Q: A lone tryptophan sits among the tyrosines and phenylalanines of this site on a RapZ C-terminal domain-containing protein from Gammaproteobacteria.

The target sequence is: MSAFGFKHGIPIDADYVFDVRFLPNPHWDPKLRPMTGLDKPVAAFLDRHTEVHNFIYQTRSYLELWLPMLETNNRSYLTVAIGCTGGKHRSVYIAEQLADYFRSRGKNVQSRHRTLEKRKP

The starting design, a helical minibinder of 92 residues, is: SQMAFLARKFPELLKMSIRQLLRQKLKLERQLDRAAERGASLEEKMRYVFDSAQTLTILQRKLRARRAAGGTREEDEAEEAEVAEEDRRAHQ

How are its variants judged?

A: Every structure and every change in binding here is computed from a model's assessment of the interface, not measured. Each round makes mutations in the template, the best binder so far, and is compared with it.

Q: What does F10L do in the first round?

A: Binder F10, on helix 1, rests against that tryptophan, target W66. The mutation is predicted to be tolerated, and the template stays. Leucine still meets W66, as binder A7 now does, and binder M3 reaches target Y62, though binder Q54 loses its hydrogen bond to that tyrosine. An aromatic ring seems unnecessary here.

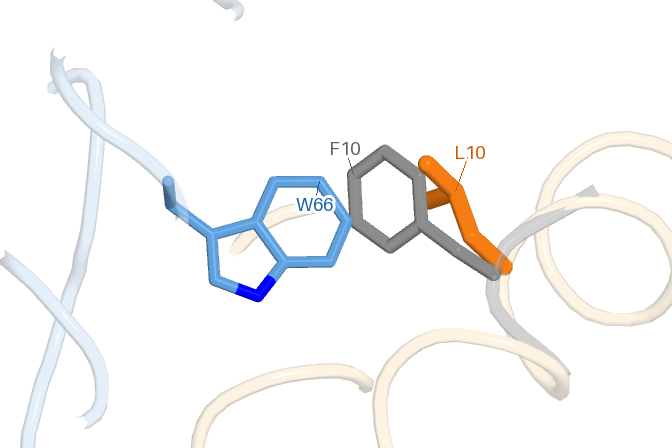
Binder F10L beside target W66, with the old side chain gray, the new one orange and the target's residues blue. Dashes in these pictures mark polar contacts in a single prediction; the text counts only contacts that most of the models share.

Q: What about E29K, V49L and L63M together?

A: Binder E29 forms a salt bridge with target R21, close to the like-charged D19. Binder V49 sits against target F22 and F55, and binder L63 grazes target I12. Predicted affinity is lower. The model cannot place this variant reliably, but a lysine facing arginine and a larger residue crowding the phenylalanines are both plausible causes.

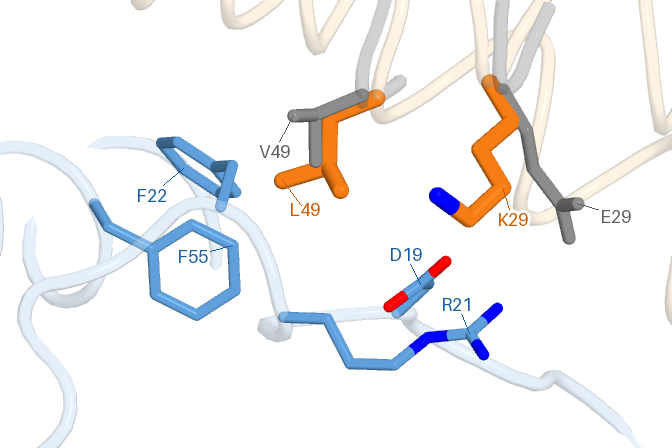
Binder V49L and E29K with target D19, R21, F22 and F55.

Q: And M3R with R61K?

A: Binder M3 lies against target L65, while binder R61 only brushes target L70. Computed binding is about level, so neither is kept. Neither new side chain holds a lasting contact with the target, suggesting that the old contacts contribute little.

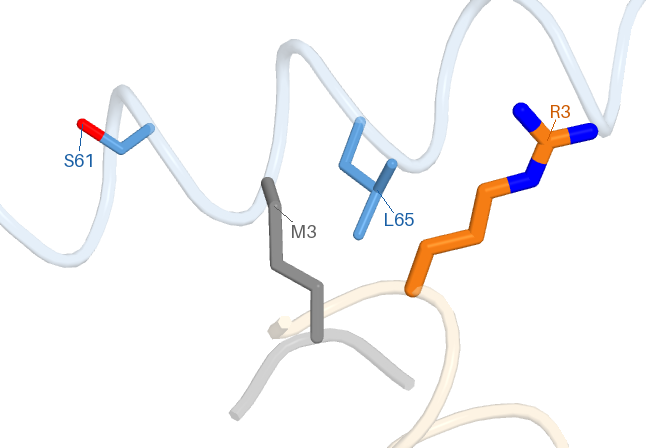
Binder M3R near target S61 and L65.

Q: How do E29Q, L42S and D51F fare?

A: Binder E29 pairs with target R21, binder L42 leans on target E51 and N54, and binder D51 has no regular partner across the interface. Predicted affinity hardly moves, and the template stands. The variant's pose is uncertain, so this only weakly suggests that the salt bridge and the leucine are dispensable.

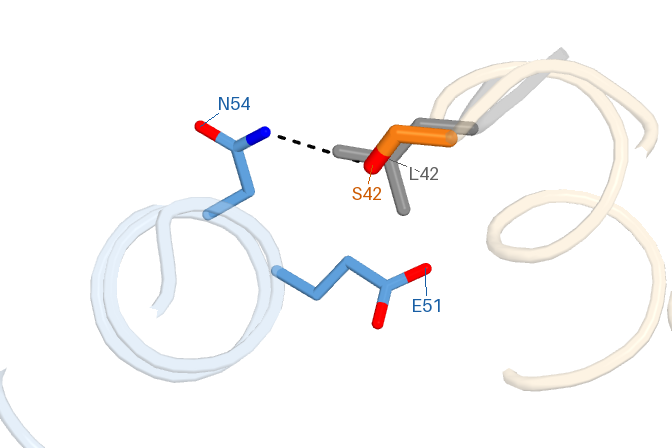
Binder L42S with target E51 and N54.

Q: What happens with R61E, R64A and R67M?

A: These arginines lie on binder helix 3. R64 forms a salt bridge with target D15 and a hydrogen bond to the backbone of target D13, although target R75 is close. Both R64 and R67 touch target I12, and R61 skims target L70. The set is predicted to be damaging. No dependable pose emerges, but removing positive charge beside an acidic loop, especially at 64, is a reasonable suspect.

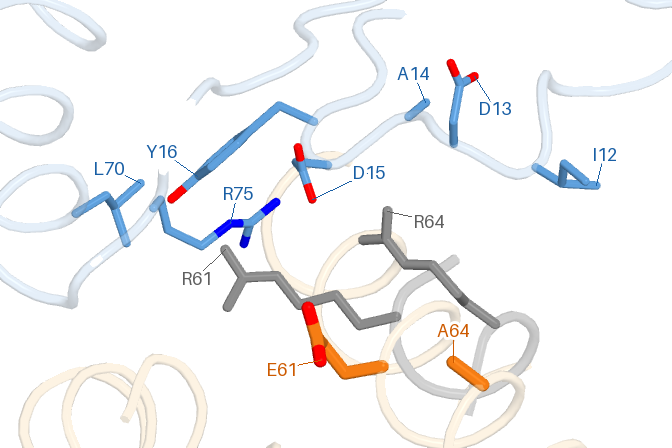
Binder R64A and R61E with target I12, D13, D15, L70 and R75.

Q: What of L32H, L56R and Q60Y?

A: These binder residues cover target F22, V17 and I10, respectively. Predicted binding is weaker, and the binder's placement is unclear. Putting polar or charged groups where two leucines meet hydrophobic surface may be costly, though no single mutation can be blamed.

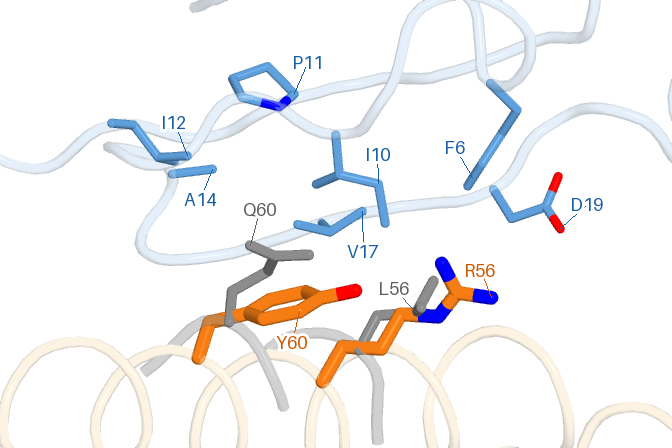
Binder Q60Y and L56R near target I10, I12, V17 and D19.

Q: Suppose the mutations are Q54R and R67Q?

A: Binder Q54 hydrogen bonds to target Y62 and touches W66 on the same helix, while binder R67 meets target I12. The pair is expected to leave affinity much the same and is not adopted. Without a trustworthy pose, the contacts cannot explain that tolerance.

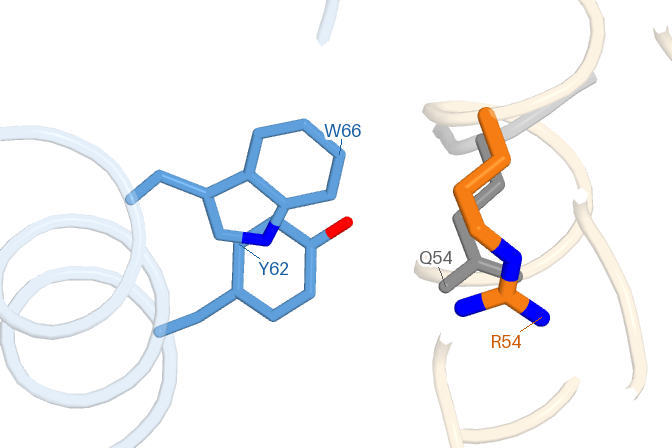
Binder Q54R beside target Y62 and W66.

Q: How about F50Y with R61L?

A: Binder F50 nestles among target F18, Q58, T59 and Y62, and binder R61 is at the edge of target L70. Both mutations together are predicted to be tolerated, with no change of template. The tyrosine keeps the ring contacts with target F18 and Y62 and hydrogen bonds to target T59, including its backbone, while the leucine finds no steady partner. Other contacts come and go around the interface. The new hydrogen bonds may merely repay the cost of taking a hydroxyl out of water.

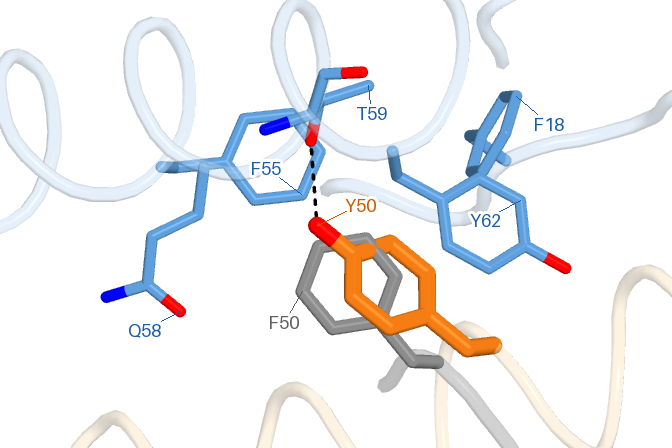
Binder F50Y among target F18, F55, Q58, T59 and Y62.

Q: What does M46S do alone?

A: Binder M46, on helix 3, fits against target F22, F55 and Q58. Computed binding goes down. The resulting pose is unreliable, but a short, polar serine probably cannot fill the space that methionine occupies beside the two rings.

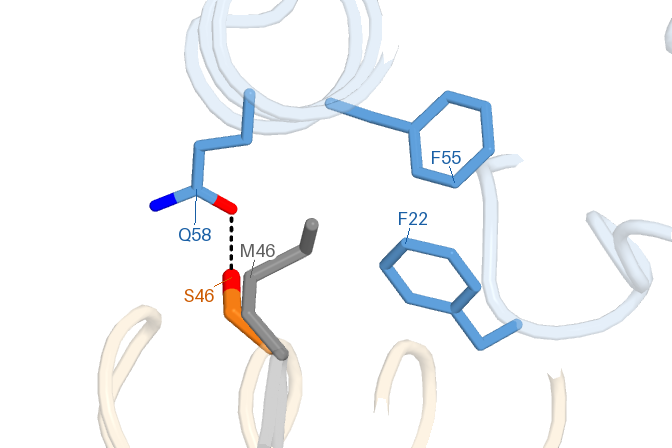
Binder M46S with target F22, F55 and Q58.

Q: And L32I with L56A?

A: Binder L32 contacts target F22, and binder L56 lies over target V17, on a strand. This pair is expected to reduce affinity, and the model settles on no clear arrangement. Alanine may leave the valine uncovered, or the branching of isoleucine may fit poorly at 32.

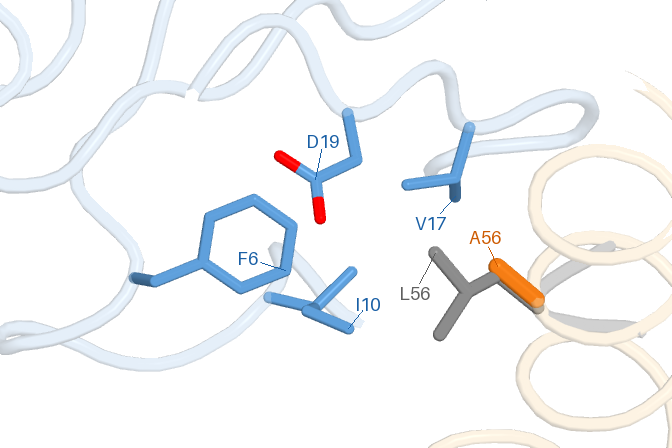
Binder L56A, laid onto the earlier design's pose, near target F6, I10, V17 and D19.

Q: What comes of A36M, Q54L and L56H?

A: Binder A36, on helix 2, has no consistent target contact. Binder Q54 engages target Y62 and W66, and binder L56 covers target V17. Predicted affinity is higher, and this variant becomes the template.

The binder shifts its pose. Its M36 reaches target F22, as its L42 and K45 now do, while its L32 leaves that ring. Binder H56 lies against target Y16 and V17 and hydrogen bonds to the backbone of target A14. Binder L54 still touches target W66 and bonds to target Y62 through its own backbone. Binder K45 loses a salt bridge to target E51, but binder E29 escapes the like charge of target D19. Fuller burial of F22 and the histidine's mix of packing and hydrogen bonding could each help, though their shares cannot be separated.

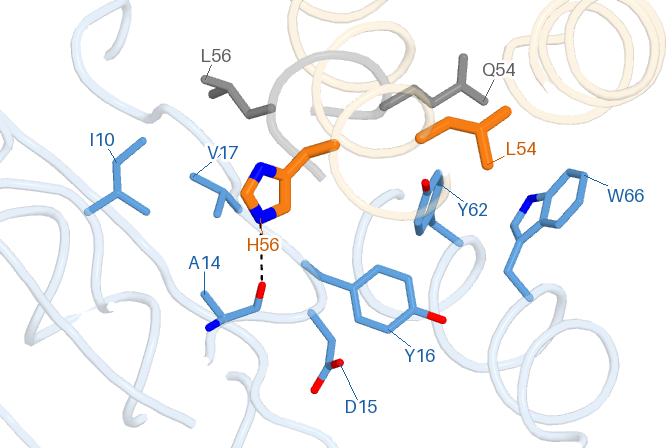
Binder L56H and Q54L with target A14, Y16, V17, Y62 and W66.

Q: On that template, what does V49I do?

A: Binder V49 sits against target F22. Predicted binding is far weaker, with no well-defined pose. Isoleucine adds only a methylene group, so the likely reading is that this spot has no room to spare.

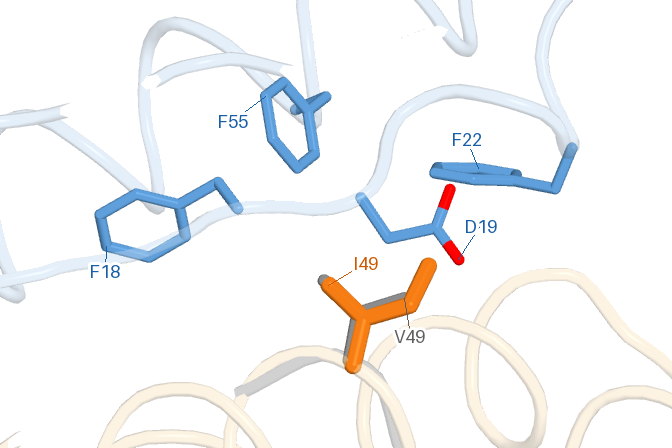
Binder V49I among target F18, D19, F22 and F55.

Q: What about L42M, V49D and F50H?

A: Binder L42 touches target F22, E51 and N54, and binder V49 shares F22. Binder F50 is surrounded by target F18, F55, Q58, T59 and Y62. The combination is predicted to be damaging. Its geometry is in doubt, but a charged aspartate and a smaller, more polar ring would both be expected to suit this aromatic patch poorly.

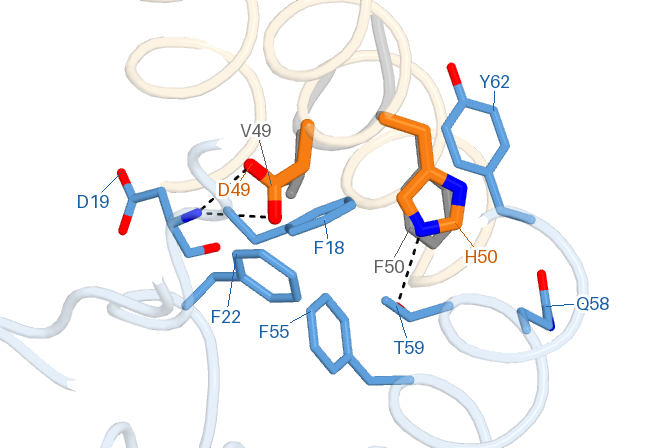
Binder F50H and V49D with target F18, F22, F55 and Y62.

Q: How does M36L with F50R turn out?

A: Binder M36 rests on target F22, and binder F50 fills the hollow by target F18, F55 and Y62. Computed binding goes down sharply, and the model is unsure where the binder sits. Burying arginine's charge among those rings is a likely cause, although leucine's shorter reach at 36 could contribute.

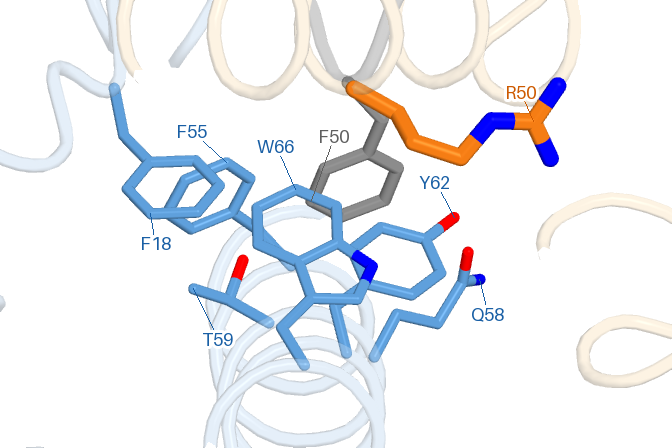
Binder F50R among target F18, F55, Q58, T59, Y62 and W66.

Q: And A90R?

A: Binder A90, on helix 4, makes no sustained contact with the target. Predicted affinity is essentially unchanged, so the template keeps alanine. Arginine finds no partner either, presumably because the position is too far from the interface.

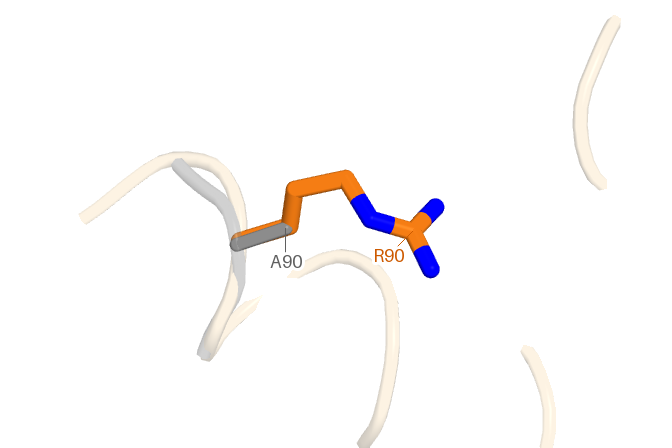
Binder A90R, with no target residue close enough to be drawn.

Q: What do Q2L and L54Q do?

A: Binder Q2, on helix 1, just grazes target Q58. Binder L54, here returning to its starting identity, touches target W66 and makes a backbone hydrogen bond to target Y62. Predicted binding is far stronger, and both mutations enter the template.

Binder L2 now settles against target Q58, and binder Q54 hydrogen bonds to target Y62. Binder R64 regains its bond to the backbone of target D13, while binder M3 leaves target L65. Added packing from helix 1 and a polar side chain for the tyrosine may both matter, but neither is tested alone. The result also suggests that Q54L is not what lifts the earlier triple mutant.

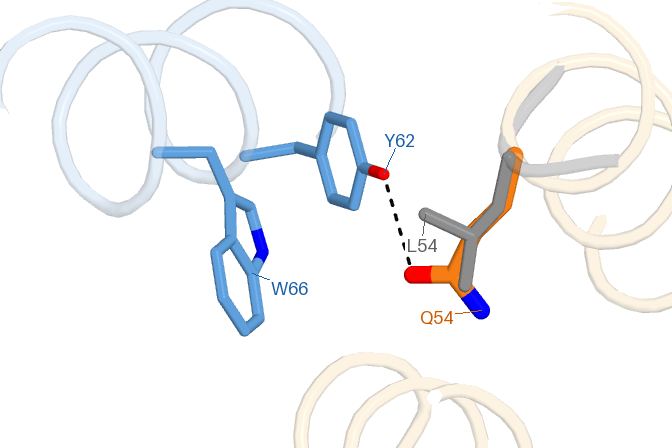
Binder L54Q beside target Y62 and W66.

Q: What is the effect of F10R?

A: In this template, binder F10 only brushes target W66. The mutation is predicted to be tolerated and is not carried forward. Arginine lies against the tryptophan, and binder R61 loses contact with target L70. Since leucine is also accepted at 10, this edge of the site seems undemanding.

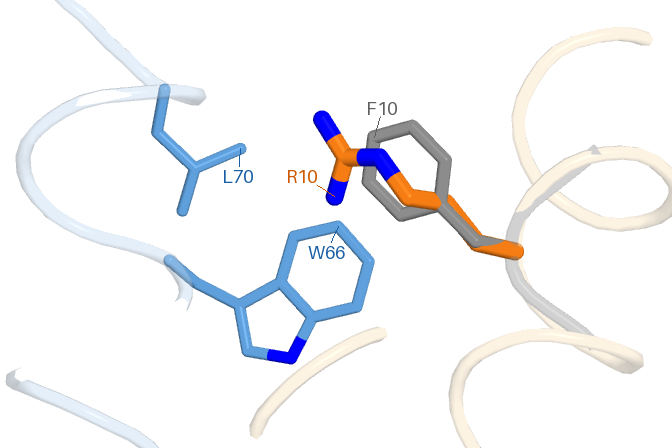
Binder F10R near target W66 and L70.

Q: And T57M?

A: Binder T57, on helix 3, touches target Y16 and hydrogen bonds to the backbone of target D15. Methionine is expected to enhance affinity and joins the template. It keeps the Y16 contact, makes a backbone-to-backbone hydrogen bond with D15, and lies against both D15 and target L70, which binder R61 gives up. The long, flexible side chain probably covers hydrophobic surface that threonine cannot reach.

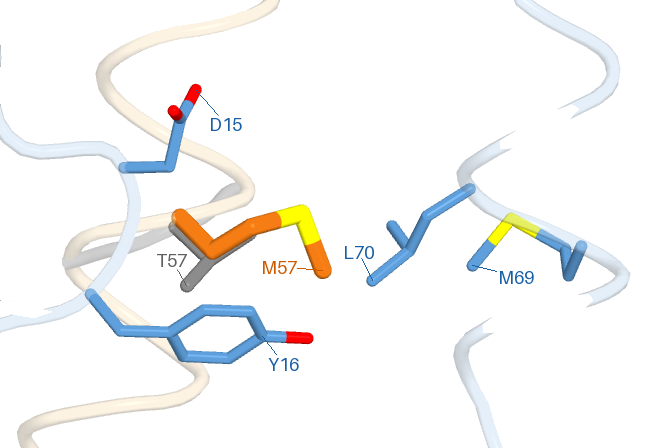
Binder T57M with target D15, Y16, M69 and L70.

Q: What happens with V49L, H56M and M57L?

A: Binder V49 meets target F22. Binder H56 bonds to the backbone of target A14 and covers target Y16 and V17, while binder M57 spans target D15, Y16 and L70. Predicted affinity is much lower, so the template stays. No reliable pose shows why. Extra bulk at 49 would fit the V49I result, but losing the histidine's hydrogen bond or the methionine's reach could also count.

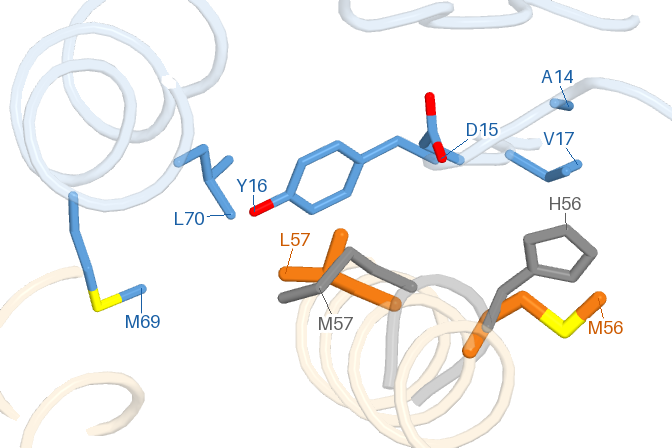
Binder M57L and H56M with target A14, D15, Y16, V17 and L70.

Q: Which design ranks highest overall?

A: The one carrying Q2L, A36M, L56H and T57M, with glutamine at 54 as in the start. Its predicted binding is far stronger than the starting design's, and its interface is modelled with confidence.

Its sequence is: SLMAFLARKFPELLKMSIRQLLRQKLKLERQLDRAMERGASLEEKMRYVFDSAQTHMILQRKLRARRAAGGTREEDEAEEAEVAEEDRRAHQ

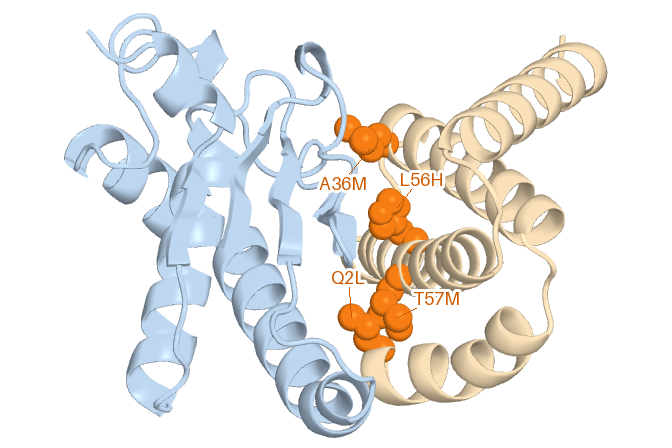
The whole final complex, with the target pale blue, the binder pale orange and the side chains that differ from the start as orange spheres.

Q: So what does this target want from a binder?

A: The predictions favor a closely fitted hydrophobic face on binder helix 3, set against target F18, F22, F55 and Y62. On the binder, that means a long nonpolar side chain such as methionine at 46, a compact valine at 49, and phenylalanine or tyrosine at 50. Methionine at 57, reaching target Y16 and L70, is the one predicted gain traced to a single mutation.

Other preferences rest on grouped mutations and are less certain. They include leucine at binder position 2 against target Q58, methionine at 36 over target F22, glutamine at 54 for target Y62, and histidine at 56 to combine packing with a bond to the backbone of target A14. Arginine at 64 appears to suit the target loop bearing D13 and D15. Binder positions 3, 10, 61 and 90 look permissive.

The predictions argue most directly against enlarging binder V49 or trimming binder M46 to serine. Less directly, they disfavor charge at 49 or 50, histidine at 50, alanine or arginine at 56, and stripping the binder's arginines from beside the target's acidic loop.